# Minibinder design against a MoaD family protein

The target is a MoaD family protein from the TACK group.

Target sequence: MRVNVKFHAFYKDVAGTDHVTFEMPEGSTVLDLLRAIEERFEGFRGKLIDRKVGSRSYILVRRGEWPGMEDALEDGDEFSLFPPLGGG

Starting binder sequence: MESEEEALERLLEIREENLRRIREIREEVEEKGEDTDEVDETFRFFNATFDSLYDYFLENPDLFENMNWDSFYNFLSDDLDEARDRLLQ

All structures and binding effects here are computed predictions, not laboratory measurements.

1. The first variant changes binder asparagine 60 to aspartate and aspartate 79 to leucine. Asn60, in a loop, grazes target Arg63, while Asp79, on helix 4, rests against target Pro84 and hydrogen bonds to the backbone of Leu85 and Gly86. Predicted target engagement falls relative to the starting design, which is kept. No reliable binding arrangement emerges. Leucine cannot make those hydrogen bonds, a plausible but unisolated cause.

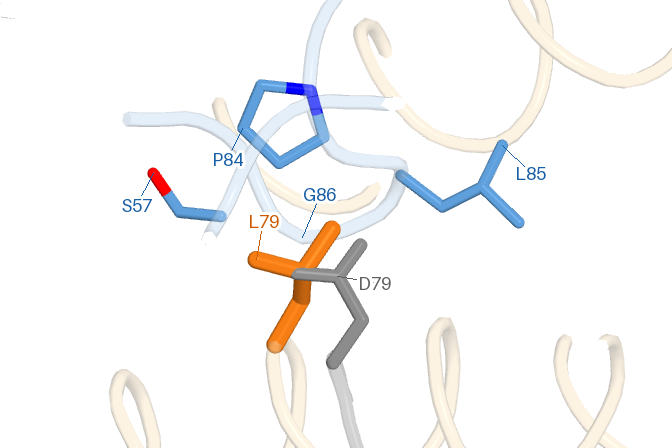
Aspartate 79 to leucine, overlaid on the earlier pose near target Pro84, Leu85 and Gly86, with the old side chain gray, the new one orange and target residues blue. Dashes in these pictures mark polar contacts in a single prediction; a bond that most other predictions lack is treated as absent in the text.

2. On binder helix 2, we change alanine 48 to methionine and threonine 49 to leucine. Ala48 touches target Phe10, and Thr49 sits against Pro83 and Leu85. With these in place, the binder is predicted to underperform the starting design, which stays. Its placement becomes uncertain; perhaps the larger side chains crowd a close fit.

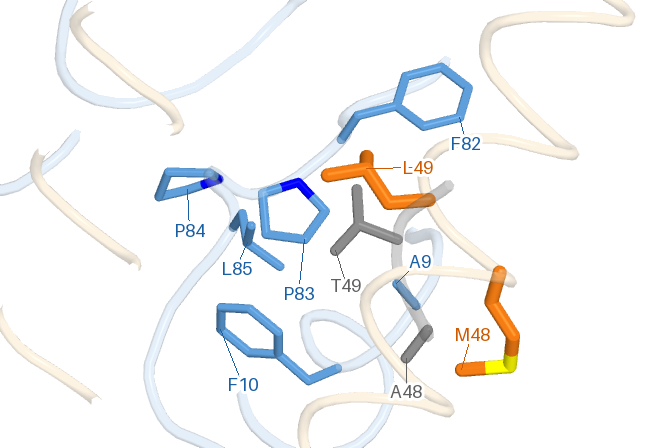
Threonine 49 to leucine and alanine 48 to methionine, near target Phe10, Pro83 and Leu85.

3. Next, binder serine 52 goes to aspartate and leucine 63 to asparagine. Ser52, on helix 2, hydrogen bonds to target His8 and touches Phe82; Leu63, on helix 3, lies against Gly64. According to the prediction, the binder holds the target better, and both replacements carry forward. Asp52 keeps Phe82 and now hydrogen bonds to the backbone of target Ala9, while Asn63 only brushes Arg63 and Gly64. Binder Asn66 gains a hydrogen bond to the target's Arg63 backbone and contact with Glu65, and binder Met67 reaches Gly64, though binder Thr42 leaves Gly86. The new polar contacts may explain the gain.

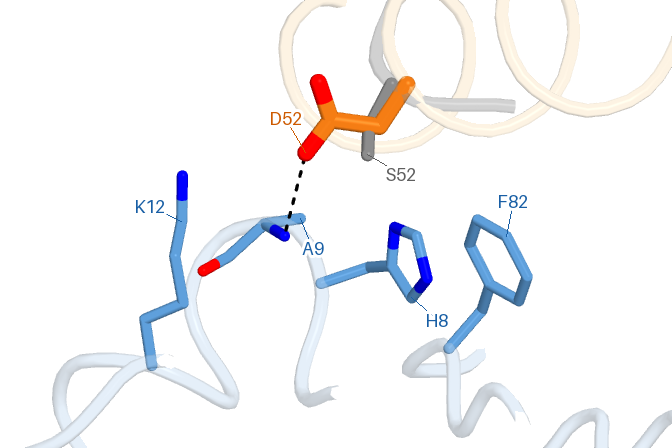
Serine 52 to aspartate, with target His8, Ala9, Lys12 and Phe82.

4. This variant takes binder phenylalanine 45 to valine and methionine 67 to isoleucine. Phe45, on helix 2, contacts target Phe10 and Gly87, and the loop residue Met67 contacts Gly64 and Trp66. The pair is expected to weaken the complex and is dropped. Val45 retains only Phe10, and Ile67 just skims Gly64 and Glu65, although binder Thr42 regains Gly86. Losing the contact between position 67 and the target's Trp66 ring may be the cost.

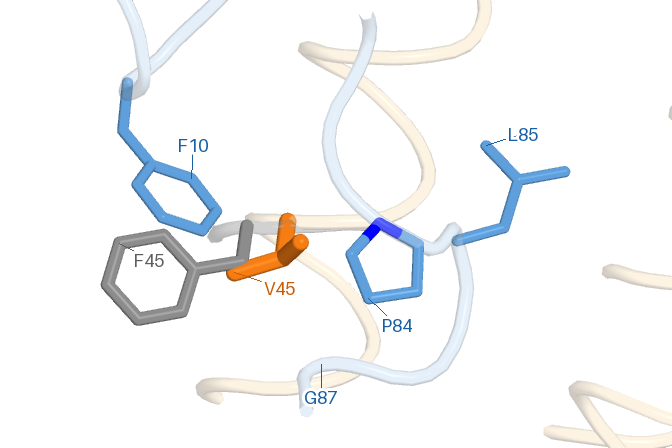
Phenylalanine 45 to valine, near target Phe10 and Gly87.

5. Binder arginine 23 to tyrosine, on helix 1, comes with glutamate 65 to glutamine, on helix 3. Neither original residue has a persistent target contact. Built from the best design so far, this variant is predicted to bind about equally well and is not adopted. The new side chains also stay clear of the target, which probably explains the indifference.

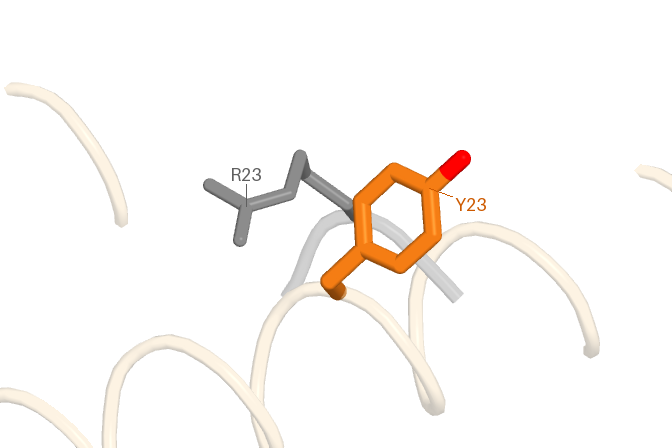
Arginine 23 to tyrosine, with no target residue near enough to draw.

6. Here binder threonine 49 goes to phenylalanine, aspartate 62 to threonine, phenylalanine 75 to histidine and aspartate 79 to tyrosine. Thr49 touches target Pro83 and Leu85, and Asp62, on helix 3, grazes Arg63. On helix 4, Phe75 covers target Ser57, Ile59 and Trp66, while Asp79 meets Pro84 and bonds to the Leu85 backbone. Computed engagement drops sharply, and the set is discarded. The model finds no dependable pose. Crowding by the new rings at 49 and 79 is one possibility, and a more polar ring at 75 another.

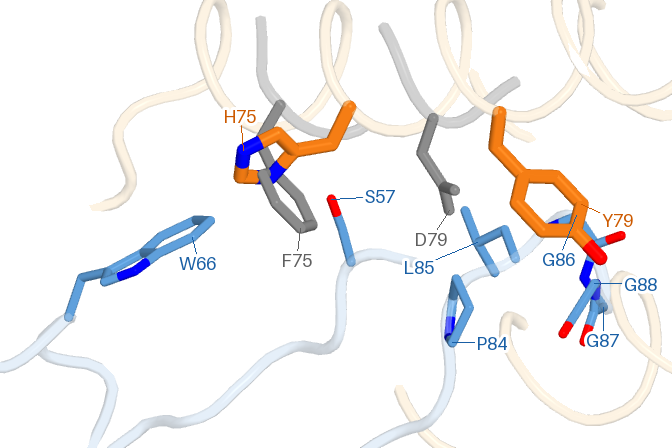
Aspartate 79 to tyrosine and phenylalanine 75 to histidine, overlaid on the earlier pose near target Ser57, Trp66, Pro84 and Leu85.

7. The binder replacements are phenylalanine 50 to proline, leucine 53 to methionine, phenylalanine 75 to tyrosine and leucine 80 to proline. Phe50 and Leu80 touch target Leu85, Leu53 touches Phe82, and Phe75 lies over Ser57, Ile59 and Trp66. With these changes, predicted binding falls far short of the best design so far, which stands. The complex cannot be placed with confidence. Proline lacks the amide hydrogen that a helix needs, so disruption of helices 2 and 4 is a likely cause.

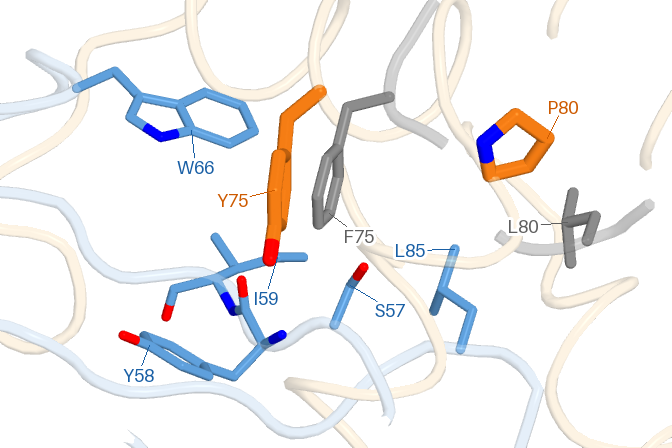
Phenylalanine 75 to tyrosine and leucine 80 to proline, overlaid on the earlier pose near target Ile59, Trp66 and Leu85.

8. We change binder asparagine 66 to aspartate and phenylalanine 72 to tyrosine. Asn66, in a loop, hydrogen bonds to the target's Arg63 backbone and touches Glu65; Phe72, on helix 4, contacts Ile59 and Trp66. The prediction makes this binder much worse at holding the target, so neither change is kept. No pose is trustworthy. Aspartate loses the amide donor and may repel target Glu65, while tyrosine could push a hydroxyl into a nonpolar contact.

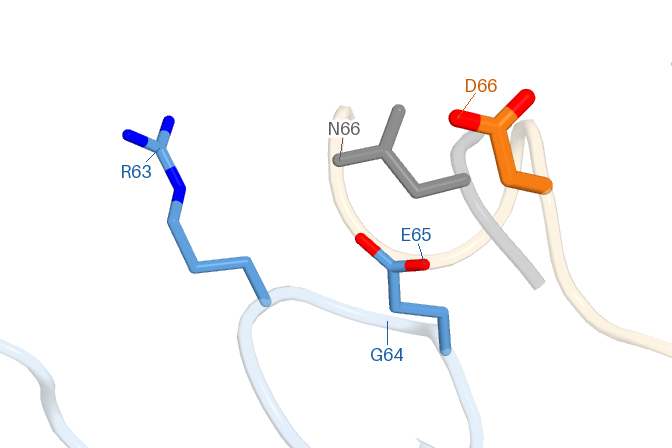
Asparagine 66 to aspartate, beside target Arg63, Gly64 and Glu65.

9. Binder threonine 49 to isoleucine is paired with leucine 76 to threonine. Both original residues, from helices 2 and 4 respectively, contact target Leu85, and Thr49 also meets Pro83. The complex is expected to weaken greatly, and the variant is set aside. Its binding geometry is unresolved. Adding bulk at one position and removing it at the other may spoil the fit around target Leu85.

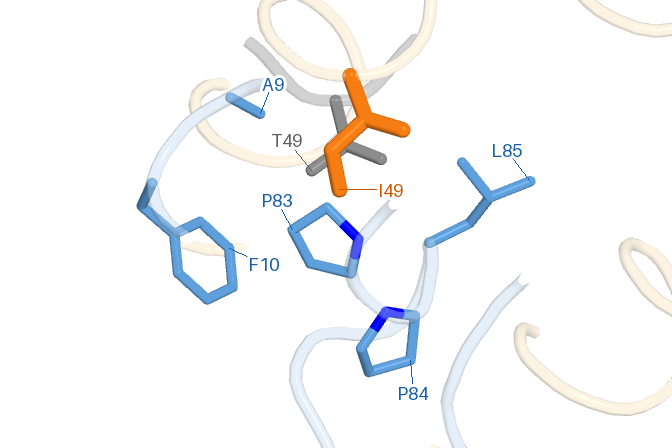
Threonine 49 to isoleucine, near target Pro83 and Leu85.

10. Now binder leucine 53 goes to isoleucine and asparagine 63 to aspartate. Leu53 rests on target Phe82, and Asn63 lightly contacts Arg63 and Gly64. Against the best design so far, this is predicted to be much the weaker binder, and it goes no further. There is no convincing pose to inspect. Isoleucine's branching near the backbone or the added charge could matter, but the contacts do not settle it.

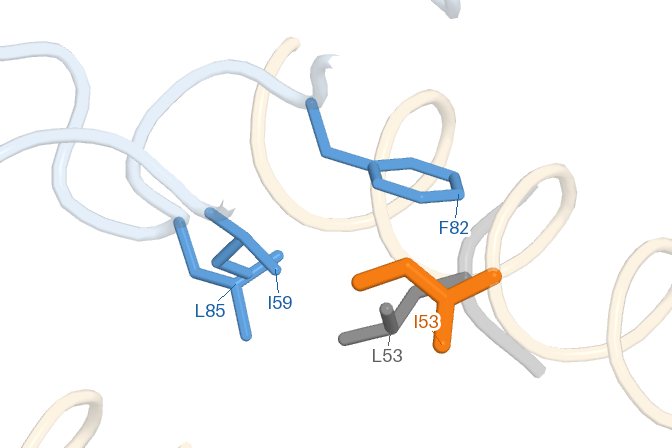
Leucine 53 to isoleucine, with target Ile59, Phe82 and Leu85.

11. This variant combines binder glutamate 13 to arginine with phenylalanine 45 to glutamine. Glu13, on helix 1, has no lasting target contact, whereas Phe45 meets target Phe10 and Gly87. Predicted engagement improves, and both replacements are retained. Arg13 stays off the interface, and Gln45 keeps only Phe10. The contacts do not explain the gain. Valine lost Gly87 too, so that loss alone probably does not account for the result in variant 4.

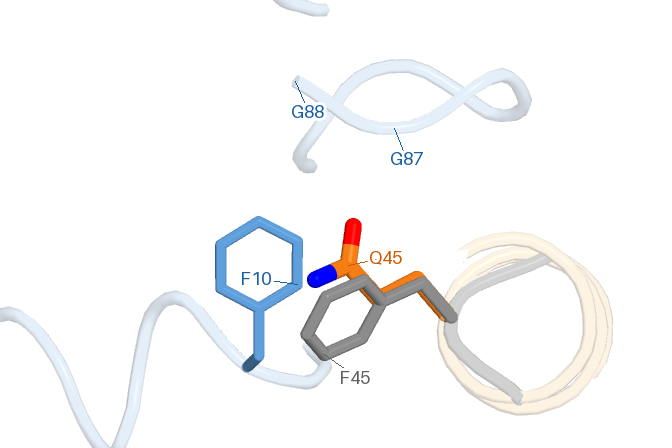
Phenylalanine 45 to glutamine, near target Phe10, Gly87 and Gly88.

12. We take binder leucine 53 to phenylalanine, methionine 67 to phenylalanine, serine 71 to arginine and glutamate 82 to aspartate. Leu53 now contacts target Ile59, Phe82 and Leu85, and Met67 touches Trp66. On helix 4, Ser71 has no regular target partner and Glu82 grazes target Ser55. So changed, the binder is predicted to outbind the best design so far and replaces it. Phe53 contacts target Ile59 and Phe82, while Phe67 and Arg71 both lie against Trp66, though Arg71 comes near the similarly charged target Arg56. Asp82 sits clear of the target. Binder Asp52 trades Phe82 for a salt bridge to target Lys12, binder Phe50 picks up Leu85, and binder Asn63 settles against Arg63. Binder Asn66 loses its backbone hydrogen bond and its contact with Gly64. Aromatic packing and the salt bridge plausibly outweigh the losses, but no single replacement can be credited.

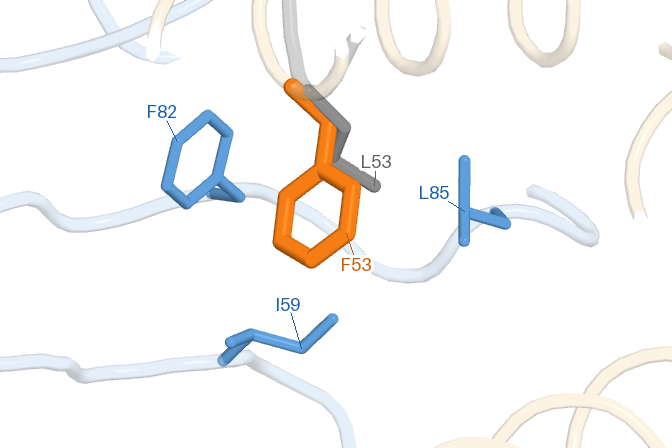
Leucine 53 to phenylalanine, with target Ile59, Phe82 and Leu85.

13. Next come binder phenylalanine 46 to isoleucine, threonine 49 to valine, asparagine 63 to glutamate and asparagine 68 to glutamate. Phe46, on helix 2, touches target Leu85, Thr49 touches Pro83 and Leu85, Asn63 meets Arg63 and Gly64, and the loop residue Asn68 meets Trp66. According to the model, the binder holds the target far less well, and all are dropped. Its position is uncertain. Poorer packing around target Leu85, or new negative charges near target Glu65, might be responsible.

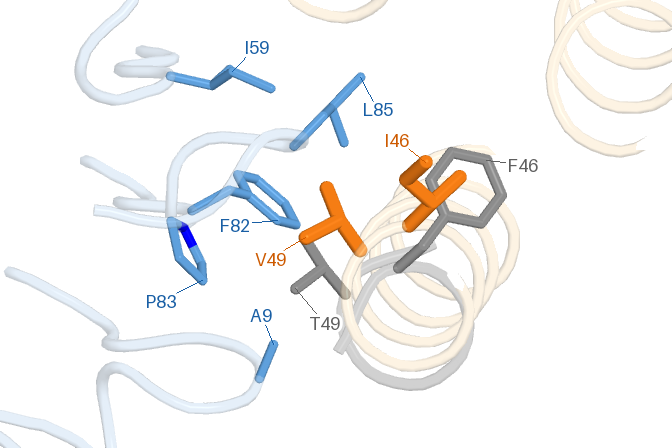
Threonine 49 to valine and phenylalanine 46 to isoleucine, near target Pro83 and Leu85.

14. Binder threonine 49 to isoleucine and leucine 76 to threonine return, with phenylalanine 72 to leucine and aspartate 79 to serine. Thr49, Phe72 and Leu76 all contact target Leu85; Thr49 also meets Pro83, and Phe72 meets Ile59 and Trp66. Asp79 touches Pro84 and bonds to the Leu85 backbone. A weaker complex is expected, so the best design so far remains. This time there is a pose: Ile49 and Thr76 keep their partners, but Leu72 only brushes Ile59 and Trp66, and Ser79 touches Leu85 without the hydrogen bond. Binder Phe50, Tyr56 and Asn63 lose target Leu85, Gly64 and Arg63, respectively. Binder Glu59 gains a salt bridge to target Lys6, and binder Asp62 and Phe67 reach Arg63 and Gly64, apparently too little to offset the thinner packing and missing bond.

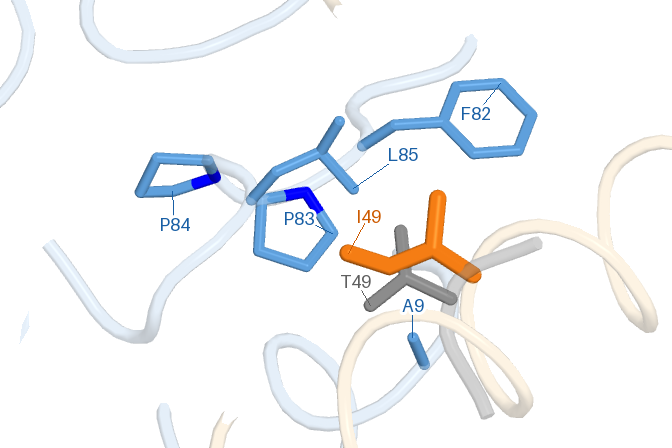
Threonine 49 to isoleucine, among target Phe82, Pro83 and Leu85.

15. On binder helix 2, aspartate 52 goes to tyrosine and tyrosine 56 to histidine. Asp52 touches target His8, bonds to the Ala9 backbone and pairs with Lys12. Tyr56 spans target Val61, Gly64, Ser80 and Phe82 and hydrogen bonds to the Gly64 backbone. This is computed to be a far weaker binder than the best design so far, and it is not kept. No credible arrangement is found. Tyrosine cannot form the salt bridge, and the shorter histidine may not reach the Gly64 backbone.

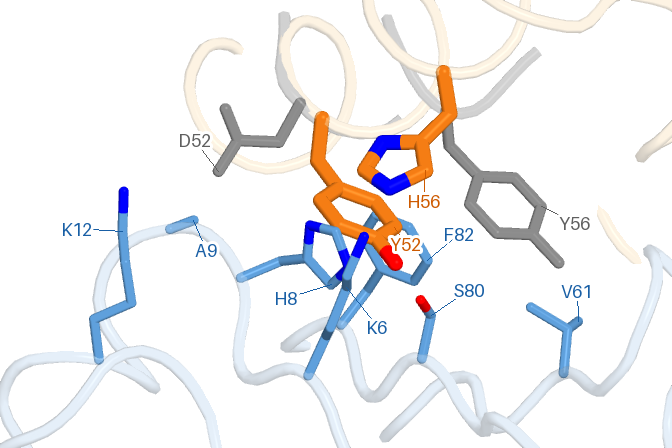
Aspartate 52 to tyrosine and tyrosine 56 to histidine, overlaid on the earlier pose near target His8, Lys12, Val61 and Phe82.

16. We change binder threonine 49 to valine, phenylalanine 50 to tryptophan, phenylalanine 67 to leucine and leucine 76 to lysine. Thr49, Phe50 and Leu76 surround target Leu85, Thr49 also touches Pro83, and Phe67 rests on Trp66. Predicted engagement is greatly reduced, and the variant is discarded. The model cannot seat the binder reliably. A charged lysine and a bulky tryptophan probably suit the nonpolar pocket around target Leu85 poorly.

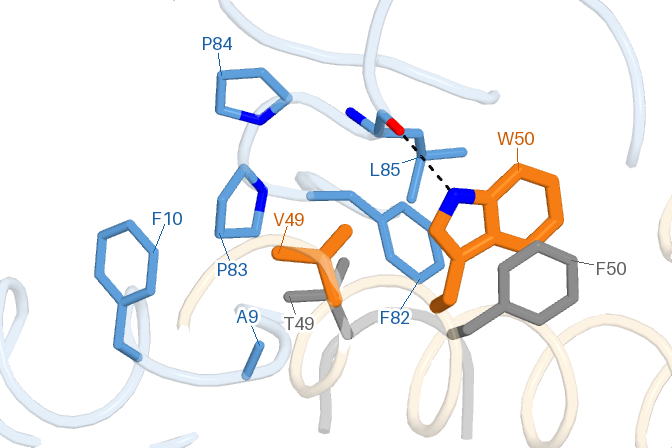
Threonine 49 to valine and phenylalanine 50 to tryptophan, near target Pro83 and Leu85.

The best design overall is variant 12, which also carries the replacements from variants 3 and 11. It is predicted to bind far better than the starting design, with a confidently modelled interface.

Final binder sequence: MESEEEALERLLRIREENLRRIREIREEVEEKGEDTDEVDETFRQFNATFDDFYDYFLENPDNFENFNWDRFYNFLSDDLDDARDRLLQ

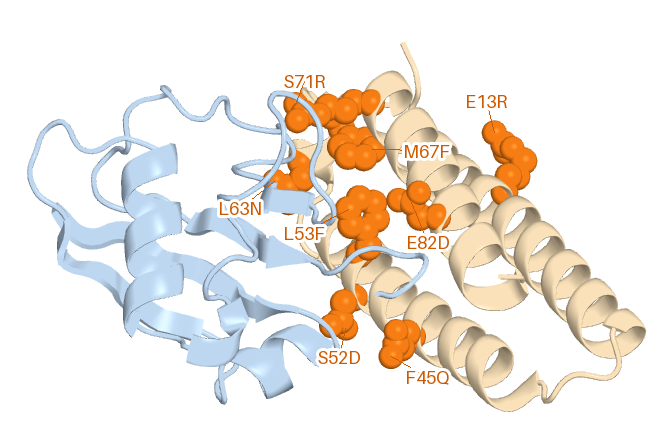
The final complex, with the target pale blue, the binder pale orange and side chains that differ from the start as orange spheres.

For this target, the predictions favor a nonpolar pocket around its Leu85, built from binder Phe46, Thr49, Phe50, Phe72 and Leu76. They favor aromatic side chains at binder positions 53 and 56 against target Phe82, and at 67, 72 and 75 over the patch formed by target Ile59 and Trp66. Polar anchors complete the interface: binder Asp52 to target Ala9 and Lys12, Tyr56 to the Gly64 backbone, and Asp79 and Arg86 to the backbone of Leu85 and Gly86. Glutamine can serve at binder position 45, beside target Phe10.

The predictions argue for keeping binder Thr49 and Asp79, since every variant replacing either fares worse. They also disfavor prolines in the contact helices, acidic residues at binder positions 63, 66 and 68, and polar or charged replacements for Leu76. Because replacements always come in groups here, each preference is an inference rather than an isolated effect.